# Interface mutations in an antibody Fv designed against a cystatin domain-containing protein

Target, a cystatin domain-containing protein from Durocryptodira: MSSMGGWSETLDATRKVQVIADEVKPQLEEKDKKPYPVFVAIKYRSQMVAGTNYLIKVSVSNSNDECVHLKVFQSLPHEKKGPSLTSYETGKTKNDPLEPF

Starting Fv: VH: EVQLLESGGGVVQPGGSLRLSCAASGFTLSSHSMNWVRQAPGRGLEWVSAIMRVAGFTYYADSVKGRFTISRDNSKNTLYLQMNSLRAEDTAVYYCAKVANRGGNPALDTKLDYWGQGTLVTVSS VL: DIVMTQSPLSLPVTPGEPASISCRSSQSLELDDEYNLLDWYLQKPGQSPQLLIYLASNRASGVPDRFSGSGSGTDFTLKISRVEAEDVGVYYCMQSESFKRTFGQGTRLEIK

This is the structural model for those sequences.
């Protein structure tokens, strides 16, 4: 499936994507002023730039489908920088589409 | 000593249902992600389903999604696979397999370090 | 899904000689530029599968050092430096980069 604006199609999260989510989790918790004890990546999209932008759908509940959407920038590996949380949306569900923002 | 014992296999007609059990001993089942893997007679291994230790999230192969449900009962230390709408293609030995718990980095909870002996499911008319 | 392709699918070997099995994935299995999420399993005749190698190159407990795993990214190799009769069986690679694990087709190792 062709990507919109250079974004990939929505794909199932992988362990690599979960690691990225976990690395930006503290940034989310600081900005949102809320702990996220449940934080499971379920879907993602990627966009190749000088590095990679990710959109990640993260489930934040054990028993319902409450999700957050994360926009994350990962610089090139040799730049020795961890991923950065660019922006986020709360109050999403598992069925909300993962749209660029 | 870690042991996994599958049961509940048998002969069933197409469209029927079976529930497989995997009794675990020597470890706490809820502390580990668990998997079902099947093998049709004379064929290779096919991953079927997983239930994660974190949040209890479940995953399914496309071939069984919507028909099979993985679950566990922590009080009985037992993993289940509910199989509905069975098809001839589901005929296989079904194994349960334990994921090693790496403790410090859940992203590395990957290897299937212990497997049961398997239980045979035969779907035929 | 991540497709795992093994070659050869059948591998007859004379005892005492080396064996090599290739596994290729449709996507990179690297995690953090440090780990490759690729395991090898052996299923001996009449037995359940058993873990042989994990994270591409680590031998599981009790596995003889004649077994070694290597590779990164999308290309992986299992080597047996000197095949013994007890090594007969089907070898499977498996990726776990996806939470939906997938196996290769299997390589049947036989004594010729």

The site on the target had two parts. One comprised loop residues D12, A13 and T14 and the adjoining helical residues R15, K16, Q18 and V19. The other comprised strand residues V40 and S59 and loop residues V38, S61 and N62.

All structures and binding outcomes described here came from prediction, and none was measured. Each design was made from, and compared with, the best design up to that point, called the template. Residues were numbered sequentially along each chain.

## CDR-L3 near target R15

Light-chain R101S was predicted to be strongly beneficial. The original CDR-L3 arginine had placed its positive charge close to that of target R15. Serine made no persistent contact with the target, while light-chain S98 gained a backbone hydrogen bond to R15. Removing the repulsion probably let the target arginine settle against the loop. This design became the template.

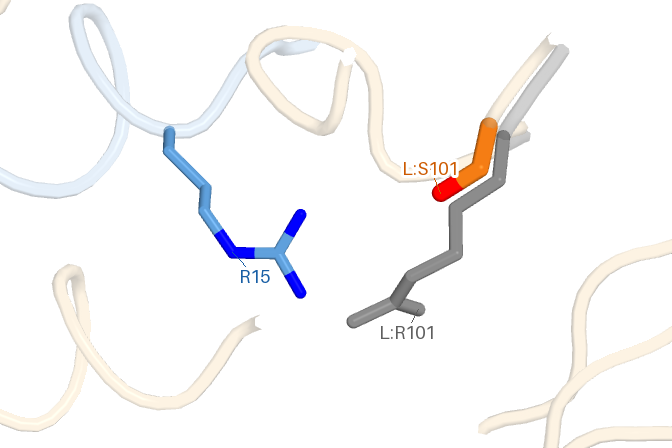
Light-chain R101S beside target R15, with the old side chain in gray, the new one in orange and the target in blue. Here and below, any dashes link polar atoms that lie close in one sampled model; a bond that most other predictions lack is treated as absent in the text.

## CDR-H2 and CDR-L1

Heavy-chain A55G, in CDR-H2, weakened predicted binding. Alanine and glycine both only grazed target N62, so the contacts did not explain the loss. The added backbone flexibility of glycine may have contributed.

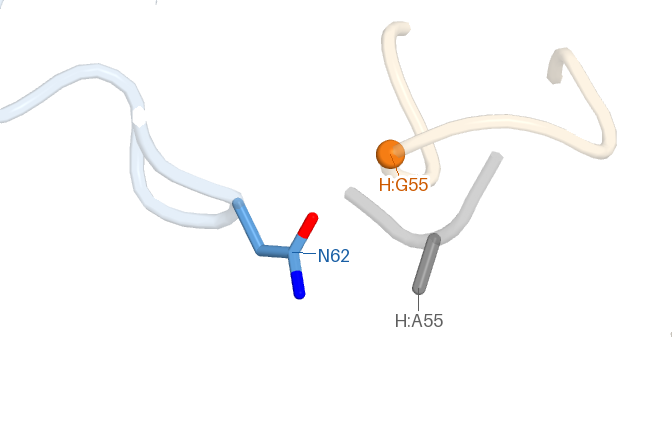
Heavy-chain A55G with target N62.

Leucine at the same position, heavy-chain A55L, was also predicted to be deleterious. The larger side chain reached target V38, but heavy-chain F57 lost its packing against target S59. Together with the glycine result, this suggested that alanine was about the size the position could use, and it was retained.

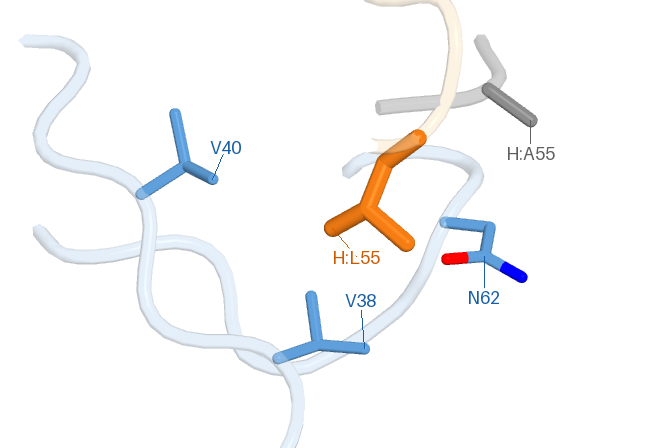
Heavy-chain A55L with target V38, V40 and N62.

With light-chain L31Y, predicted binding was much weaker. This CDR-L1 leucine had rested against K16 and V19 on the target helix. The tyrosine design could not be placed reliably on the target, which left its contacts unknown. A poor fit of the bulkier ring against the helix was one possible cause.

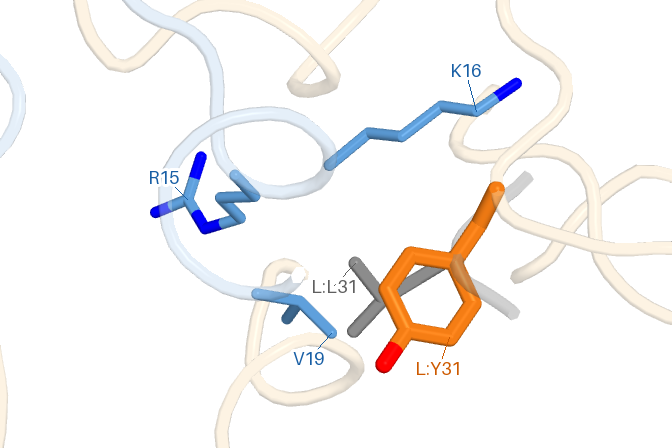
Light-chain L31Y with target R15, K16 and V19.

Heavy-chain F57D was predicted to be strongly deleterious. In the template, this CDR-H2 phenylalanine lay across target V38, V40, S59 and N62. No dependable binding geometry emerged with aspartate, whose short, charged side chain was presumably a poor substitute for a nonpolar ring over the valines.

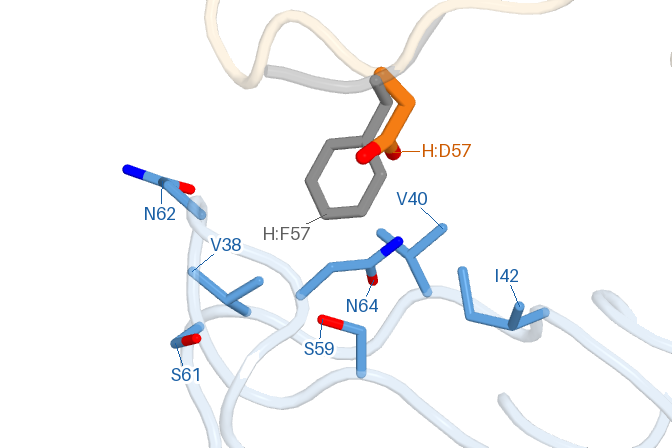
Heavy-chain F57D, overlaid on the template's pose, with target residues including V38, V40, S59 and N62.

## Light-chain residues around target K16

Light-chain E97M, in CDR-L3, strengthened predicted binding. Glutamate had leaned on target T14 and formed hydrogen bonds to that residue and to the backbone of target K16. Methionine gave up those bonds but packed against both T14 and K16, and the backbone-to-backbone hydrogen bond with target R15 survived. A flexible nonpolar chain may have suited the threonine methyl group and the aliphatic stem of lysine, without the cost of stripping water from a carboxylate. The template now carried light-chain R101S+E97M.

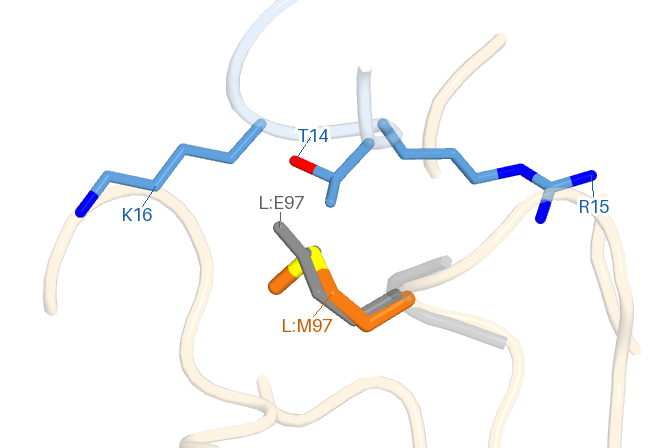
Light-chain E97M with target T14, R15 and K16.

Predicted binding was weaker after light-chain E30L, in CDR-L1. Glutamate had made only marginal contact with target K16, and leucine made no lasting contact at all. The mutation may have removed a loose electrostatic attraction to the lysine while providing no packing in return.

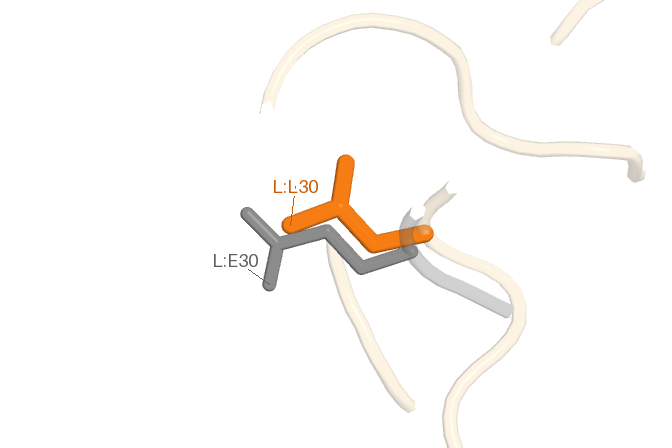
Light-chain E30L, with no target residue near enough to be drawn.

## CDR-H2 and CDR-H3

Heavy-chain F57K made predicted binding much weaker. Phenylalanine covered target V38, V40 and N62 in this template, whereas lysine merely brushed V40. Charges of both signs had now fared badly here, consistent with a need for hydrophobic contact.

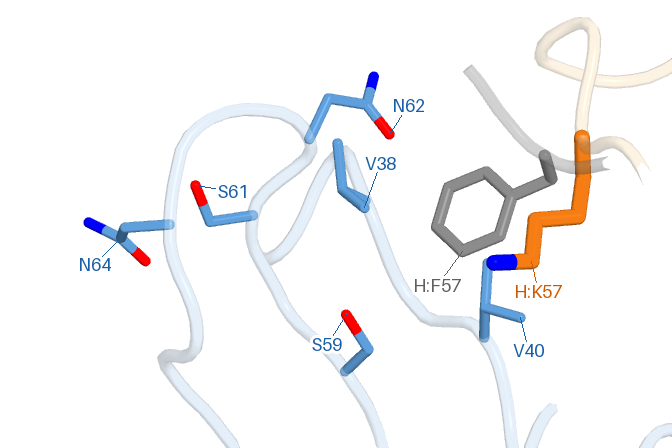
Heavy-chain F57K with target residues including V38, V40 and N62.

In CDR-H3, heavy-chain T110V was predicted to be neutral. Threonine and valine, which have similar branched shapes, both sat against target R15, suggesting that the hydroxyl contributed little. Light-chain F99 also gained contact with target A13, without a net benefit. The mutation was not carried forward.

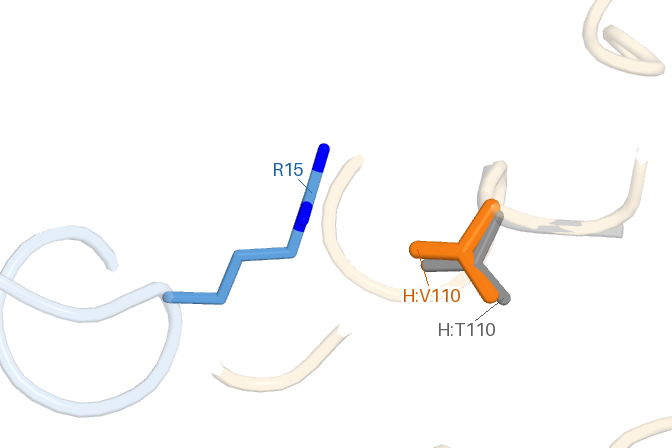
Heavy-chain T110V with target R15.

Heavy-chain R102Y, also in CDR-H3, was predicted to be beneficial. Neither arginine nor tyrosine touched the target consistently. Light-chain F99 gained packing against target A13, but the same gain had accompanied the neutral heavy-chain T110V, so the contacts did not account for the improvement. An indirect effect on loop shape or overall charge was possible. The mutation joined light-chain R101S+E97M in the template.

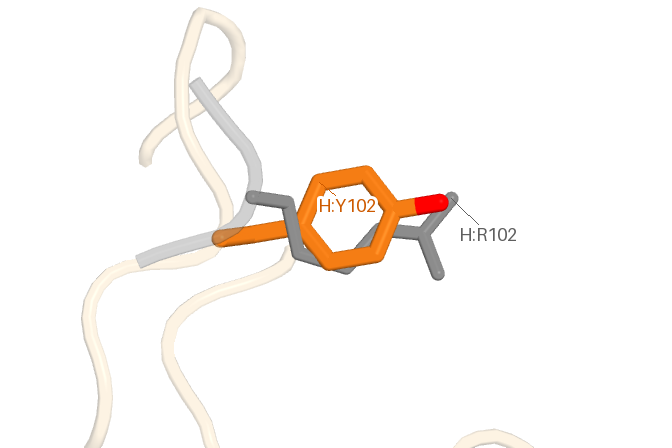
Heavy-chain R102Y, with no target residue within drawing distance.

## Light-chain residues around target R15

Light-chain L37D, in CDR-L1, was predicted to be highly deleterious. Leucine had packed against target R15, and aspartate formed a salt bridge with it instead. Heavy-chain A107 gained contact with target Q18 and V19, and heavy-chain D109 gained a backbone hydrogen bond to R15. However, light-chain S98 lost its backbone bond to that arginine, light-chain L31 lost its packing with target K16, and heavy-chain F57 lost its own with target S59. The charge pair apparently came with a wider shift of the interface that cost more than it supplied.

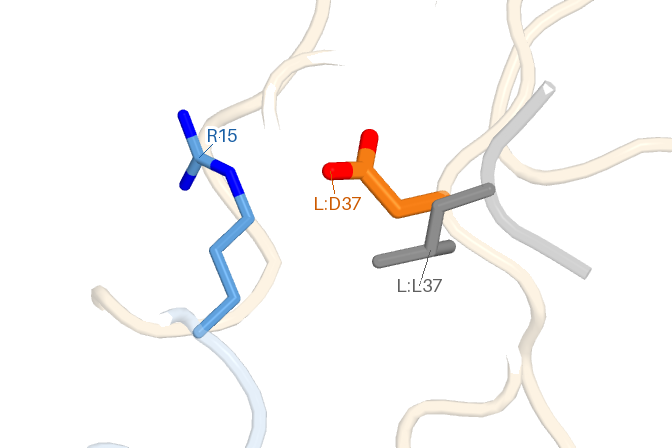
Light-chain L37D with target R15.

Light-chain S96E gave weaker predicted binding. This CDR-L3 position held target R15 through a backbone hydrogen bond, which glutamate preserved, but the corresponding bond from light-chain S98 disappeared. Once again, an acid introduced near the target arginine seemed to disturb the existing arrangement.

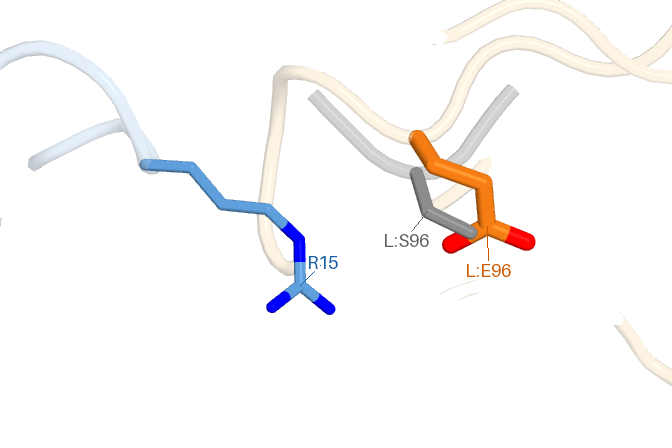
Light-chain S96E with target R15.

Light-chain S96Y was likewise predicted to be deleterious. The backbone bond to target R15 persisted, but heavy-chain T110 no longer packed against the arginine. Both larger replacements had cost another residue its contact with R15, suggesting that the small serine left room for its neighbours.

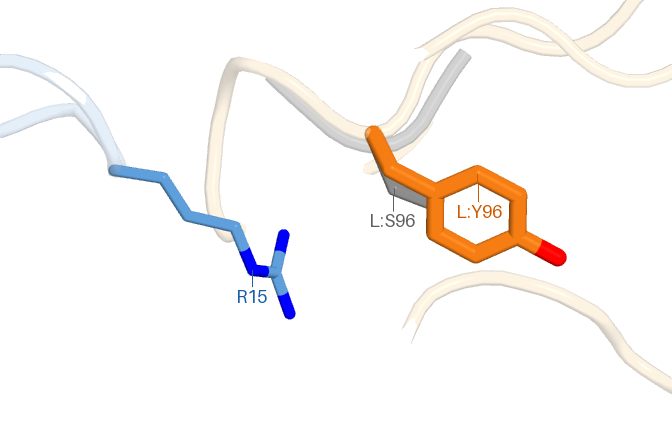
Light-chain S96Y with target R15.

## The target's strand patch

Predicted binding weakened with heavy-chain F57V. Phenylalanine contacted target V40 and S59 in this template, and valine kept only V40. The penalty was smaller than those of the charged replacements, as might be expected of a side chain that remained nonpolar but covered less surface.

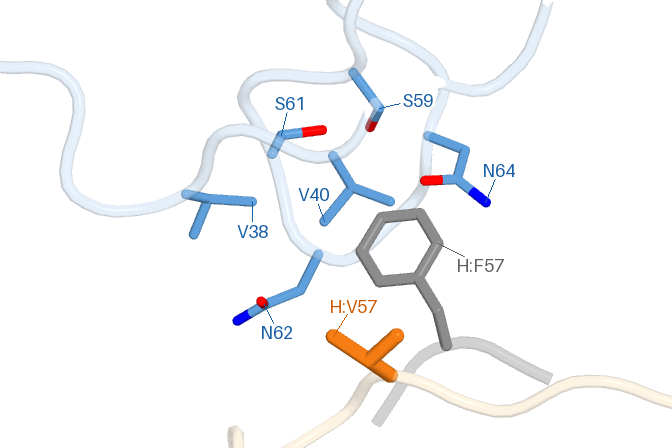
Heavy-chain F57V with target residues including V38, V40 and S59.

Heavy-chain F57Y was predicted to be strongly deleterious. Tyrosine lay against target V38 and V40, rather than V40 and S59, and formed a hydrogen bond to target N62. Elsewhere, light-chain F99 lost its packing with target A13. Accommodating the hydroxyl may have displaced the ring and altered how the whole Fv sat, so phenylalanine appeared to be favored for more than its aromaticity.

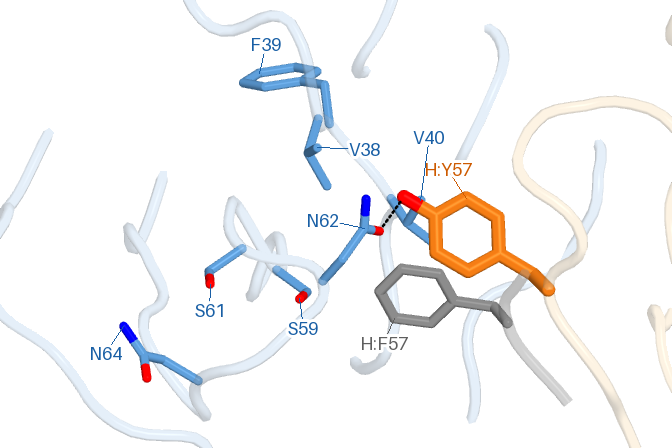
Heavy-chain F57Y with target residues including V38, V40, S59 and N62.

## The target helix around V19

Heavy-chain A107Y, in CDR-H3, led to weaker predicted binding. Alanine had only skimmed target R15 and V19. Tyrosine extended along target Q18, V19 and D22 and formed a hydrogen bond to D22. These added contacts did not explain the outcome, although fitting the large ring could have strained the loop.

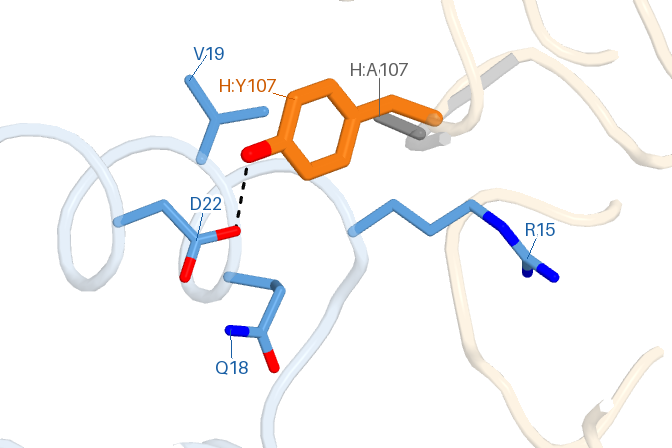
Heavy-chain A107Y with target R15, Q18, V19 and D22.

Light-chain L31Y, repeated on the updated template, again made predicted binding much weaker. This time the contacts could be examined: tyrosine kept leucine's packing with target K16 but not with V19. Heavy-chain F57 also lost its packing with target S59, as did light-chain F99 with target A13. The ring probably fitted the helix poorly enough to unsettle both parts of the site.

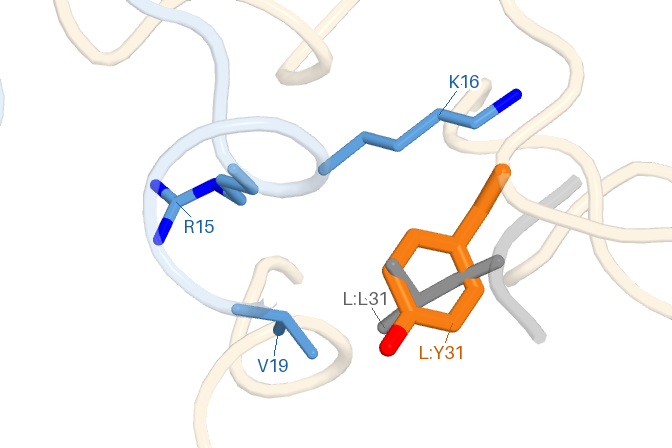
Light-chain L31Y on the updated template, with target R15, K16 and V19.

## The whole interface

The best design combined light-chain R101S+E97M with heavy-chain R102Y. Its predicted binding was much stronger than that of the starting Fv, and its interface was modelled with confidence.

Final Fv: VH: EVQLLESGGGVVQPGGSLRLSCAASGFTLSSHSMNWVRQAPGRGLEWVSAIMRVAGFTYYADSVKGRFTISRDNSKNTLYLQMNSLRAEDTAVYYCAKVANYGGNPALDTKLDYWGQGTLVTVSS VL: DIVMTQSPLSLPVTPGEPASISCRSSQSLELDDEYNLLDWYLQKPGQSPQLLIYLASNRASGVPDRFSGSGSGTDFTLKISRVEAEDVGVYYCMQSMSFKSTFGQGTRLEIK

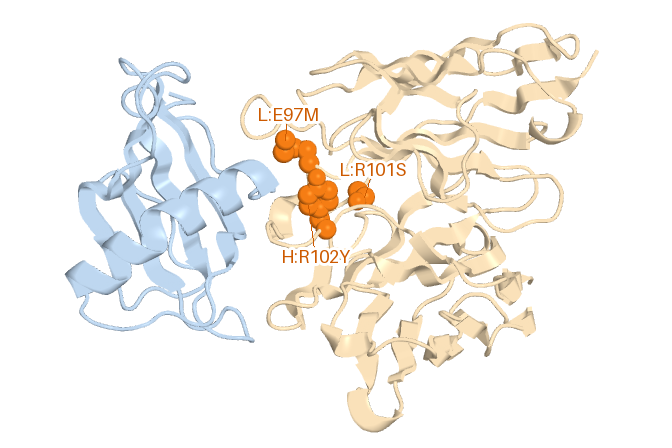
The final complex, with the target in pale blue, the Fv in pale orange and the side chains that differ from the start as orange spheres.

The predictions favored a binder that held target R15 through backbone hydrogen bonds and uncharged packing. Light-chain S96, M97 and S98 supplied the bonds, while light-chain L37 and F99 and heavy-chain T110 surrounded the arginine, with F99 also covering target A13 and T14. Small serines were preferred at light-chain 96 and 101, and methionine at light-chain 97 against target T14 and K16. Threonine and valine served about equally at heavy-chain 110. Farther out, the predictions favored leucine at light-chain 31 against target K16 and V19, and phenylalanine at heavy-chain 57 against target V40 and S59. At the margins they preferred alanine at heavy-chain 55 and 107, glutamate at light-chain 30 and, for unclear reasons, tyrosine at heavy-chain 102.

The predictions disfavored a positive charge beside target R15, but also acids added at light-chain 37 or 96. Tyrosine was unfavorable at light-chain 31 and 96 and heavy-chain 107, as was a charged, hydroxylated or shorter side chain at heavy-chain 57. New salt bridges and hydrogen bonds brought no predicted advantage where they came at the expense of existing packing.